# Substitutions in a minibinder for a Vibrio LpdD-like protein

The target was the LpdD-like chaperone-like domain-containing protein from Vibrio.

Target sequence, possibly a single domain: MITLTETLTDITVTLQLIEAGPDYCVVIYGGECPHIGAVAMGQPRPSLQDSTQTSASVSVLTVMGHKEDLLAHSIALRLASRLNAVVCVTCGIHIDDAHPDQIKVIQKLVNKLIEKLIAI

Starting minibinder: GLELVMKIMTLIDISKALINKFKGKDEKLYAEAHDQQNILYPAAYNYYFPDEDAEDEGEVSPSDQKKARNAAKKLKKLATDPEHLKFINEFLQ

Predicted structure:
Amino acid sequence: MITLTETLTDITVTLQLIEAGPDYCVVIYGGECPHIGAVAMGQPRPSLQDSTQTSASVSVLTVMGHKEDLLAHSIALRLASRLNAVVCVTCGIHIDDAHPDQIKVIQKLVNKLIEKLIAI
Amino acid sequence: GLELVMKIMTLIDISKALINKFKGKDEKLYAEAHDQQNILYPAAYNYYFPDEDAEDEGEVSPSDQKKARNAAKKLKKLATDPEHLKFINEFLQ
């Protein structure tokens, strides 16, 4: 199991990854009051627009409001495409009550974590 | 602003219905519906999670508006539900 953590100001986001053969299970959580907001599964496939590029079909289950499912979809699409693998993402980053400044910090932390994960 | 992003969210809901309709029945149309959803989600995402350099806070960017309109045109070709078609046509006006 791989655990990656990033902190900026007083906000921390953690990403944990488990390998399931060639595929991945990812949990990403943080913010002030974390709890599961959405689940997304990305299935890689050749892009319909450019078959030399990998894209993905992403299915989303929403537990909370639309902001969490937007974030979960983004993460699953990026990881499944970049890793060319099935990726299940559980997103527990609470953002419905977050101020715009907190949302920007969360976005930076998520981007850092994804790039760290892909670089391994 | 918010009114437009909520319309994009409705297009996402329509794409979910189409994905369910084609799942296990037509792999090409299933993938096409997913591709439009892959365009619509970022358009809504960028409204709530704008880049640091974004100057149009609280706005859907012109590029994302164009992408959402093109996705809606493609969803129109896939949709058969009269309520979905009515919404898509109003969105495209």

All structures and outcomes were computed, not measured, with each substitution judged by how a structure prediction model scored the interface.

## The hydrophobic contacts and their borders

Our first candidate carried M9→Y and F49→L, and predicted affinity was essentially unchanged. On binder helix 1, tyrosine kept methionine's contacts with target H66 and L70 and added a hydrogen bond to the H66 backbone. In the binder loop, leucine still met target I95 and I103 and kept the backbone hydrogen bond to Q107, but no longer packed against that residue. Gains and losses may have canceled. The starting design remained our baseline.

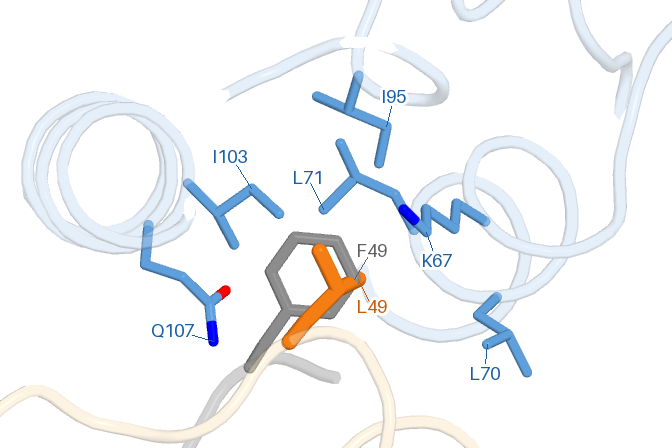
F49→L near target I95, I103 and Q107, with the old side chain gray, the new one orange and target residues blue. Dashes in these pictures mark polar contacts in a single prediction; the text follows the consensus of the predictions, so the two can differ.

Next came A44→F with Y45→F, a pair disfavored by the calculation. On binder helix 2, A44 had rested against target L70, and Y45 against L70, L71 and S74. The model could not place this candidate reliably, so crowding at 44 and loss of the hydroxyl at 45 were only possible explanations.

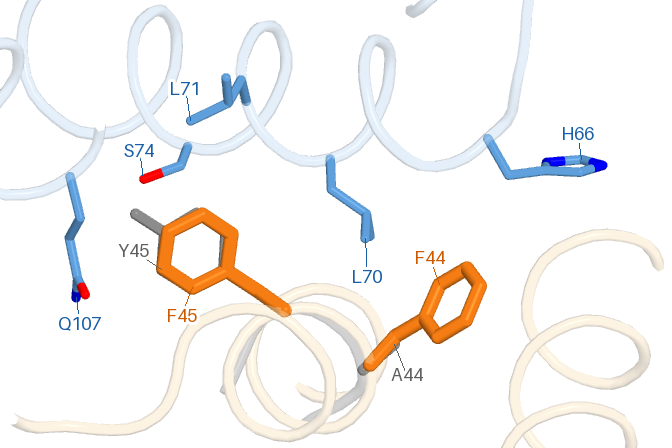
A44→F and Y45→F beside target L70, L71 and S74.

With A31→G and E52→M, predicted affinity decreased. Binder position 31 only grazed target R45 and L48 either way. Binder E52, however, had formed a salt bridge with target K108, whereas the uncharged methionine lay against K104. The lost charge pair may have mattered, as may glycine's tendency to loosen a helix.

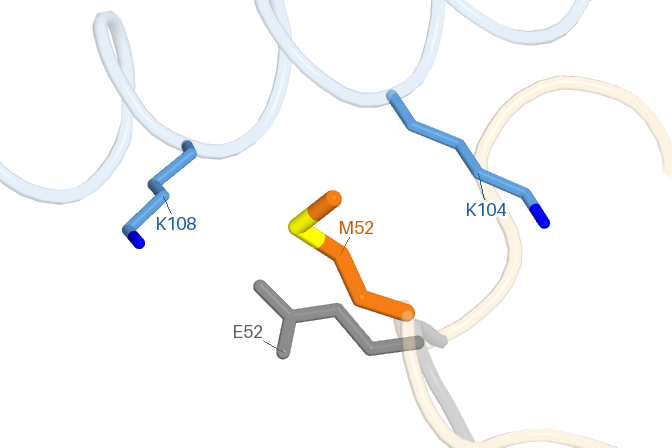
E52→M with target K104 and K108.

Combining A31→Y with A44→R was predicted to impair binding. Both small binder alanines became bulky, one near target R45 and L48, the other against L70. A long, charged arginine would plausibly fit poorly beside that leucine, but there was no dependable model of the complex to check.

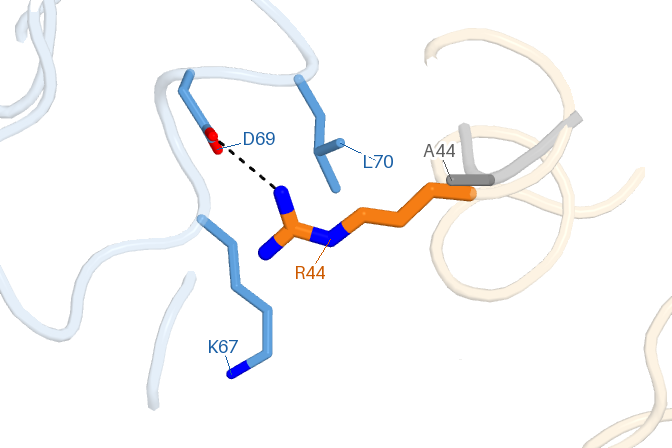
A44→R near target K67, D69 and L70.

The candidate with K16→Q and F49→Q was inferior by the score. Binder K16 had only brushed target V60, T62 and D69, while F49 had nestled against I95, I103 and Q107. The new placement was uncertain. A polar amide probably suited those isoleucines less than phenylalanine or leucine did, though its effect was not isolated.

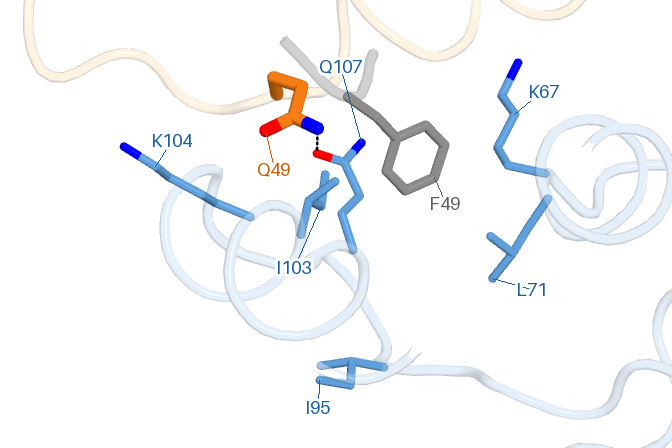
F49→Q among target I95, I103 and Q107.

M9→L together with E57→P was predicted to improve binding, and this became the baseline. Binder L9 touched target H66 but gave up methionine's contact with L70, while binder A31 gained one with target L48. Binder position 57 had no consistent partner before or after. Proline may have stiffened its loop, but the contacts did not clearly explain the gain.

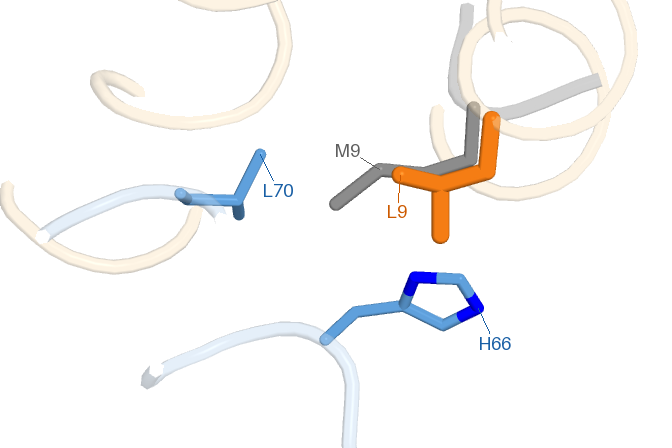
M9→L beside target H66 and L70.

On that background, Q37→K and A44→F were strongly disfavored. Binder Q37 had made only glancing contact with target V58 and H73, and the candidate found no trustworthy arrangement on the target. Every enlargement of binder A44 had now accompanied a decline, suggesting little room beside target L70, although another substitution was always present.

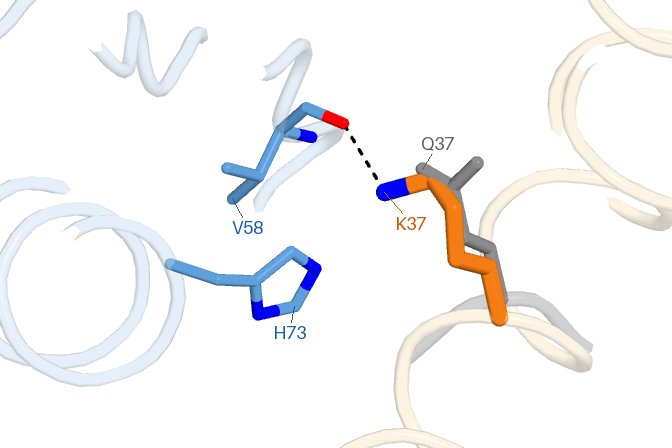
Q37→K near target V58 and H73.

L9→Y paired with E52→L was predicted to be harmless, and the baseline stood. Binder Y9 lay against target H66, D69 and L70, hydrogen bonding to D69 and the H66 backbone. Binder L52 exchanged the salt bridge to target K108 for contact with K104. Perhaps the richer contacts at one site offset the loss at the other.

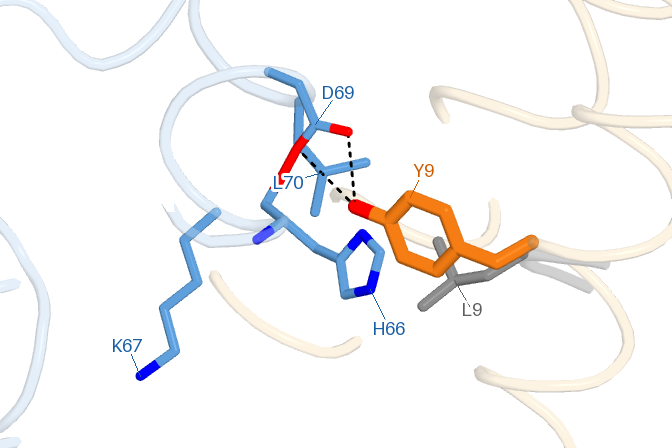
L9→Y with target H66, D69 and L70.

## Along the binder's second helix

Predicted affinity fell sharply with Y45→T and P50→T. Where binder Y45 had spanned target L70, L71 and S74, the short threonine scarcely reached L70. Binder position 50 remained peripheral, but neighboring F49 lost its backbone hydrogen bond to target Q107. Both the missing ring and a more flexible loop could have contributed.

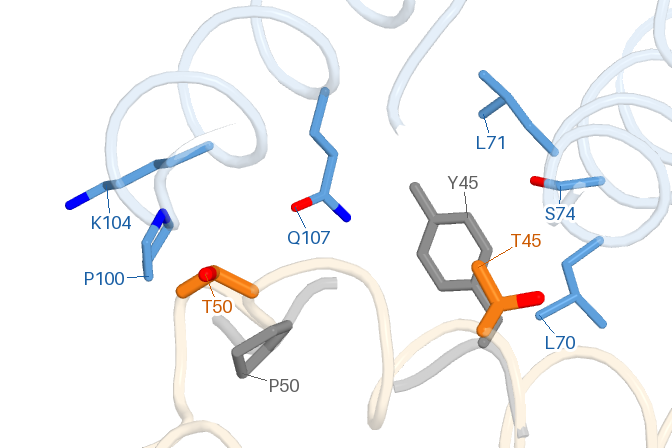
Y45→T and P50→T near target L70, L71, S74, K104 and Q107.

A candidate bearing Q37→R and E52→V was far inferior by the score. Binder R37 gained a hydrogen bond to the backbone of target V58. Valine at 52 touched target K108 but could not pair with its charge, and binder F49 stopped packing against target Q107. Those losses may have outweighed the new bond, or a positive charge at 37 may itself have been unwelcome.

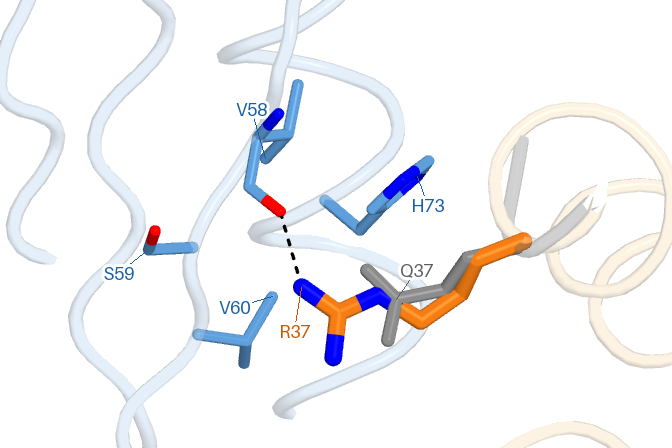
Q37→R beside target V58, S59, V60 and H73.

The single substitution Y45→D was predicted to be very harmful. It replaced the binder's broad ring over target L70, L71 and S74 with a short, charged side chain, and the model no longer settled on a convincing complex. Here the effect belonged to one position, probably because burying a carboxylate against leucines is costly and leaves them poorly covered.

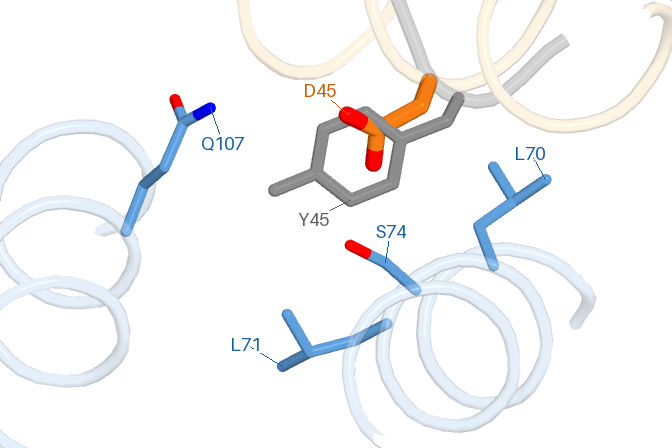
Y45→D with target L70, L71 and S74.

A31→L, also made alone, was favored by the calculation and joined the baseline. Binder A31 had contacted target R45 and L48, with a backbone hydrogen bond to R45. Leucine merely skimmed those residues and S57, so the contacts did not account for the improvement.

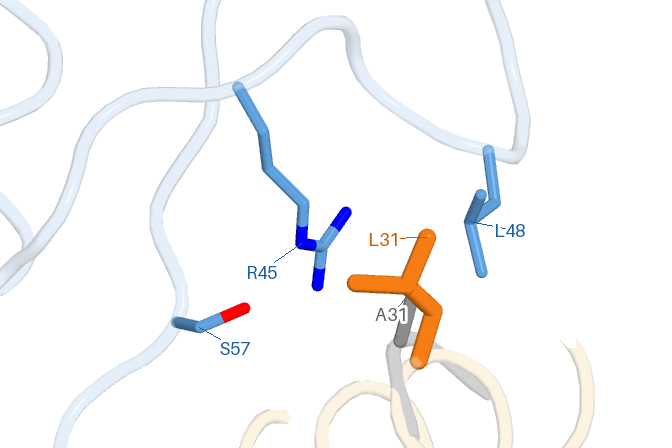
A31→L near target R45, L48 and S57.

## Around the contact surface

K23→Q with F87→E made no appreciable difference to predicted binding, and neither was kept. These binder positions, in a loop and helix 4 respectively, had no lasting contact with the target in either form. Elsewhere, binder Y41 picked up target D69 and binder E52 picked up target K104, without evident benefit.

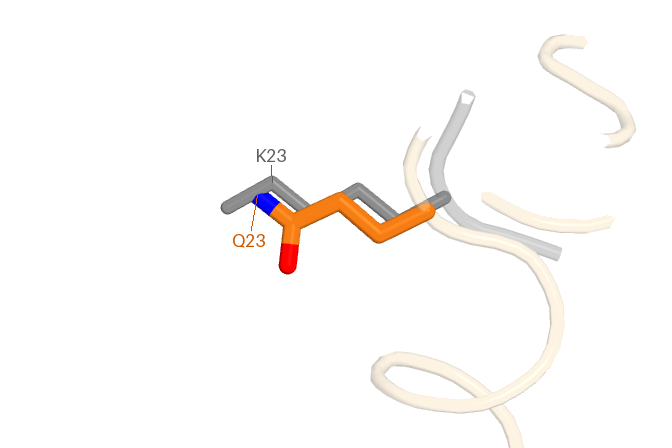
K23→Q, with no target residue close enough to draw.

When P42→A and D51→A were introduced, predicted affinity increased, and both were carried forward. Neither position engaged the target consistently, yet binder N38 gained packing against target H73, as did binder F49 against target K67. Proline disrupts helical hydrogen bonding, so its removal may have helped helix 2 settle, though the loop substitution could equally have been responsible.

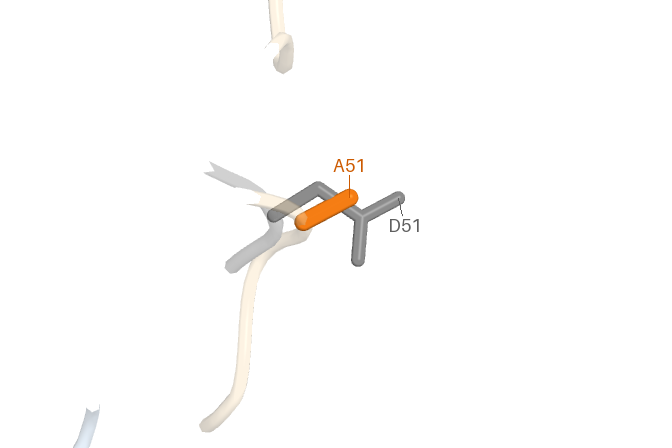
D51→A, with no target residue near enough to show.

## The charged and aromatic contacts of helix 2

D35→E was neutral in the calculation and was not adopted. The longer binder side chain preserved the salt bridge to target R45, the contact with L48 and the hydrogen bond to Q49, although binder Y41 lost touch with target V60. Either acid apparently served at this site.

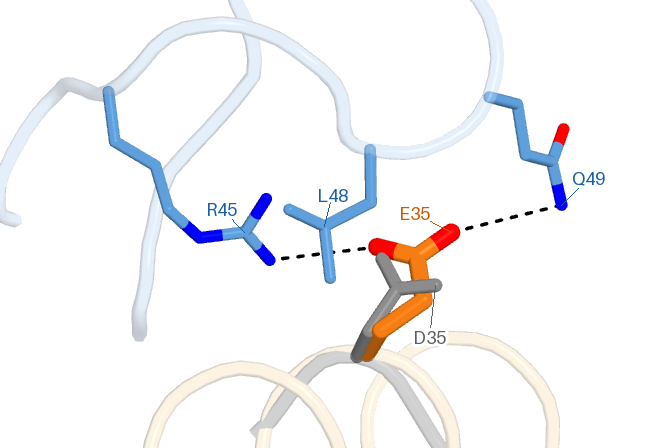
D35→E with target R45, L48 and Q49.

Y45→W plus Y48→F was predicted to impair binding severely. Both binder rings kept their target partners: L70, L71 and S74 for position 45, and K67 and L70 for position 48. Binder F49 even reached target L70, but packing was lost between binder N38 and target H73, and between binder Y41 and target V60. The larger tryptophan may have shifted the helix, although the missing hydroxyl at 48 could also have mattered.

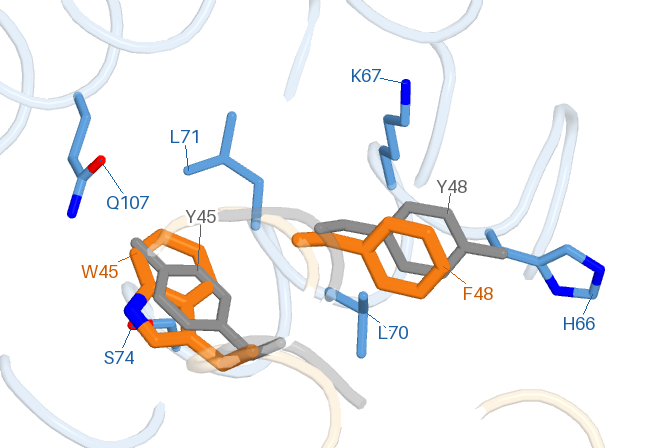
Y45→W and Y48→F beside target K67, L70, L71 and S74.

## The whole interface

The best design carried M9→L, A31→L, P42→A, D51→A and E57→P, and was far superior to the start by the score.

Its sequence: GLELVMKILTLIDISKALINKFKGKDEKLYLEAHDQQNILYAAAYNYYFPAEDAEDPGEVSPSDQKKARNAAKKLKKLATDPEHLKFINEFLQ

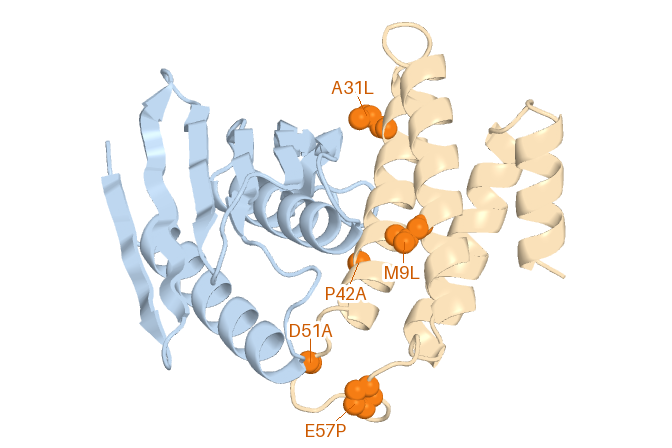
The final complex, with the target pale blue, the binder pale orange and side chains that differ from the start as orange spheres.

The predictions favored a binder helix that covered target L70 with Y41, a small A44, Y45 and Y48. Beyond it, hydrophobic F49 met target I95 and I103 while its backbone bonded to Q107. Polar contacts flanked this core: an acid at binder 35 for target R45, binder N38 for target H73 and the A56 backbone, and binder E52 for target K108. Binder H34, which rested on target S57, was never varied, nor were N38 and Y41.

The calculation disfavored aspartate at binder 45 and, in paired substitutions, other replacements for that tyrosine, bulk at 44, positive charge at 37 and glutamine at 49. Losing E52 was tolerated only alongside tyrosine at 9. The favored candidates left the central contacts intact and changed their surroundings, with leucines at 9 and 31, alanines at 42 and 51, and a loop proline at 57.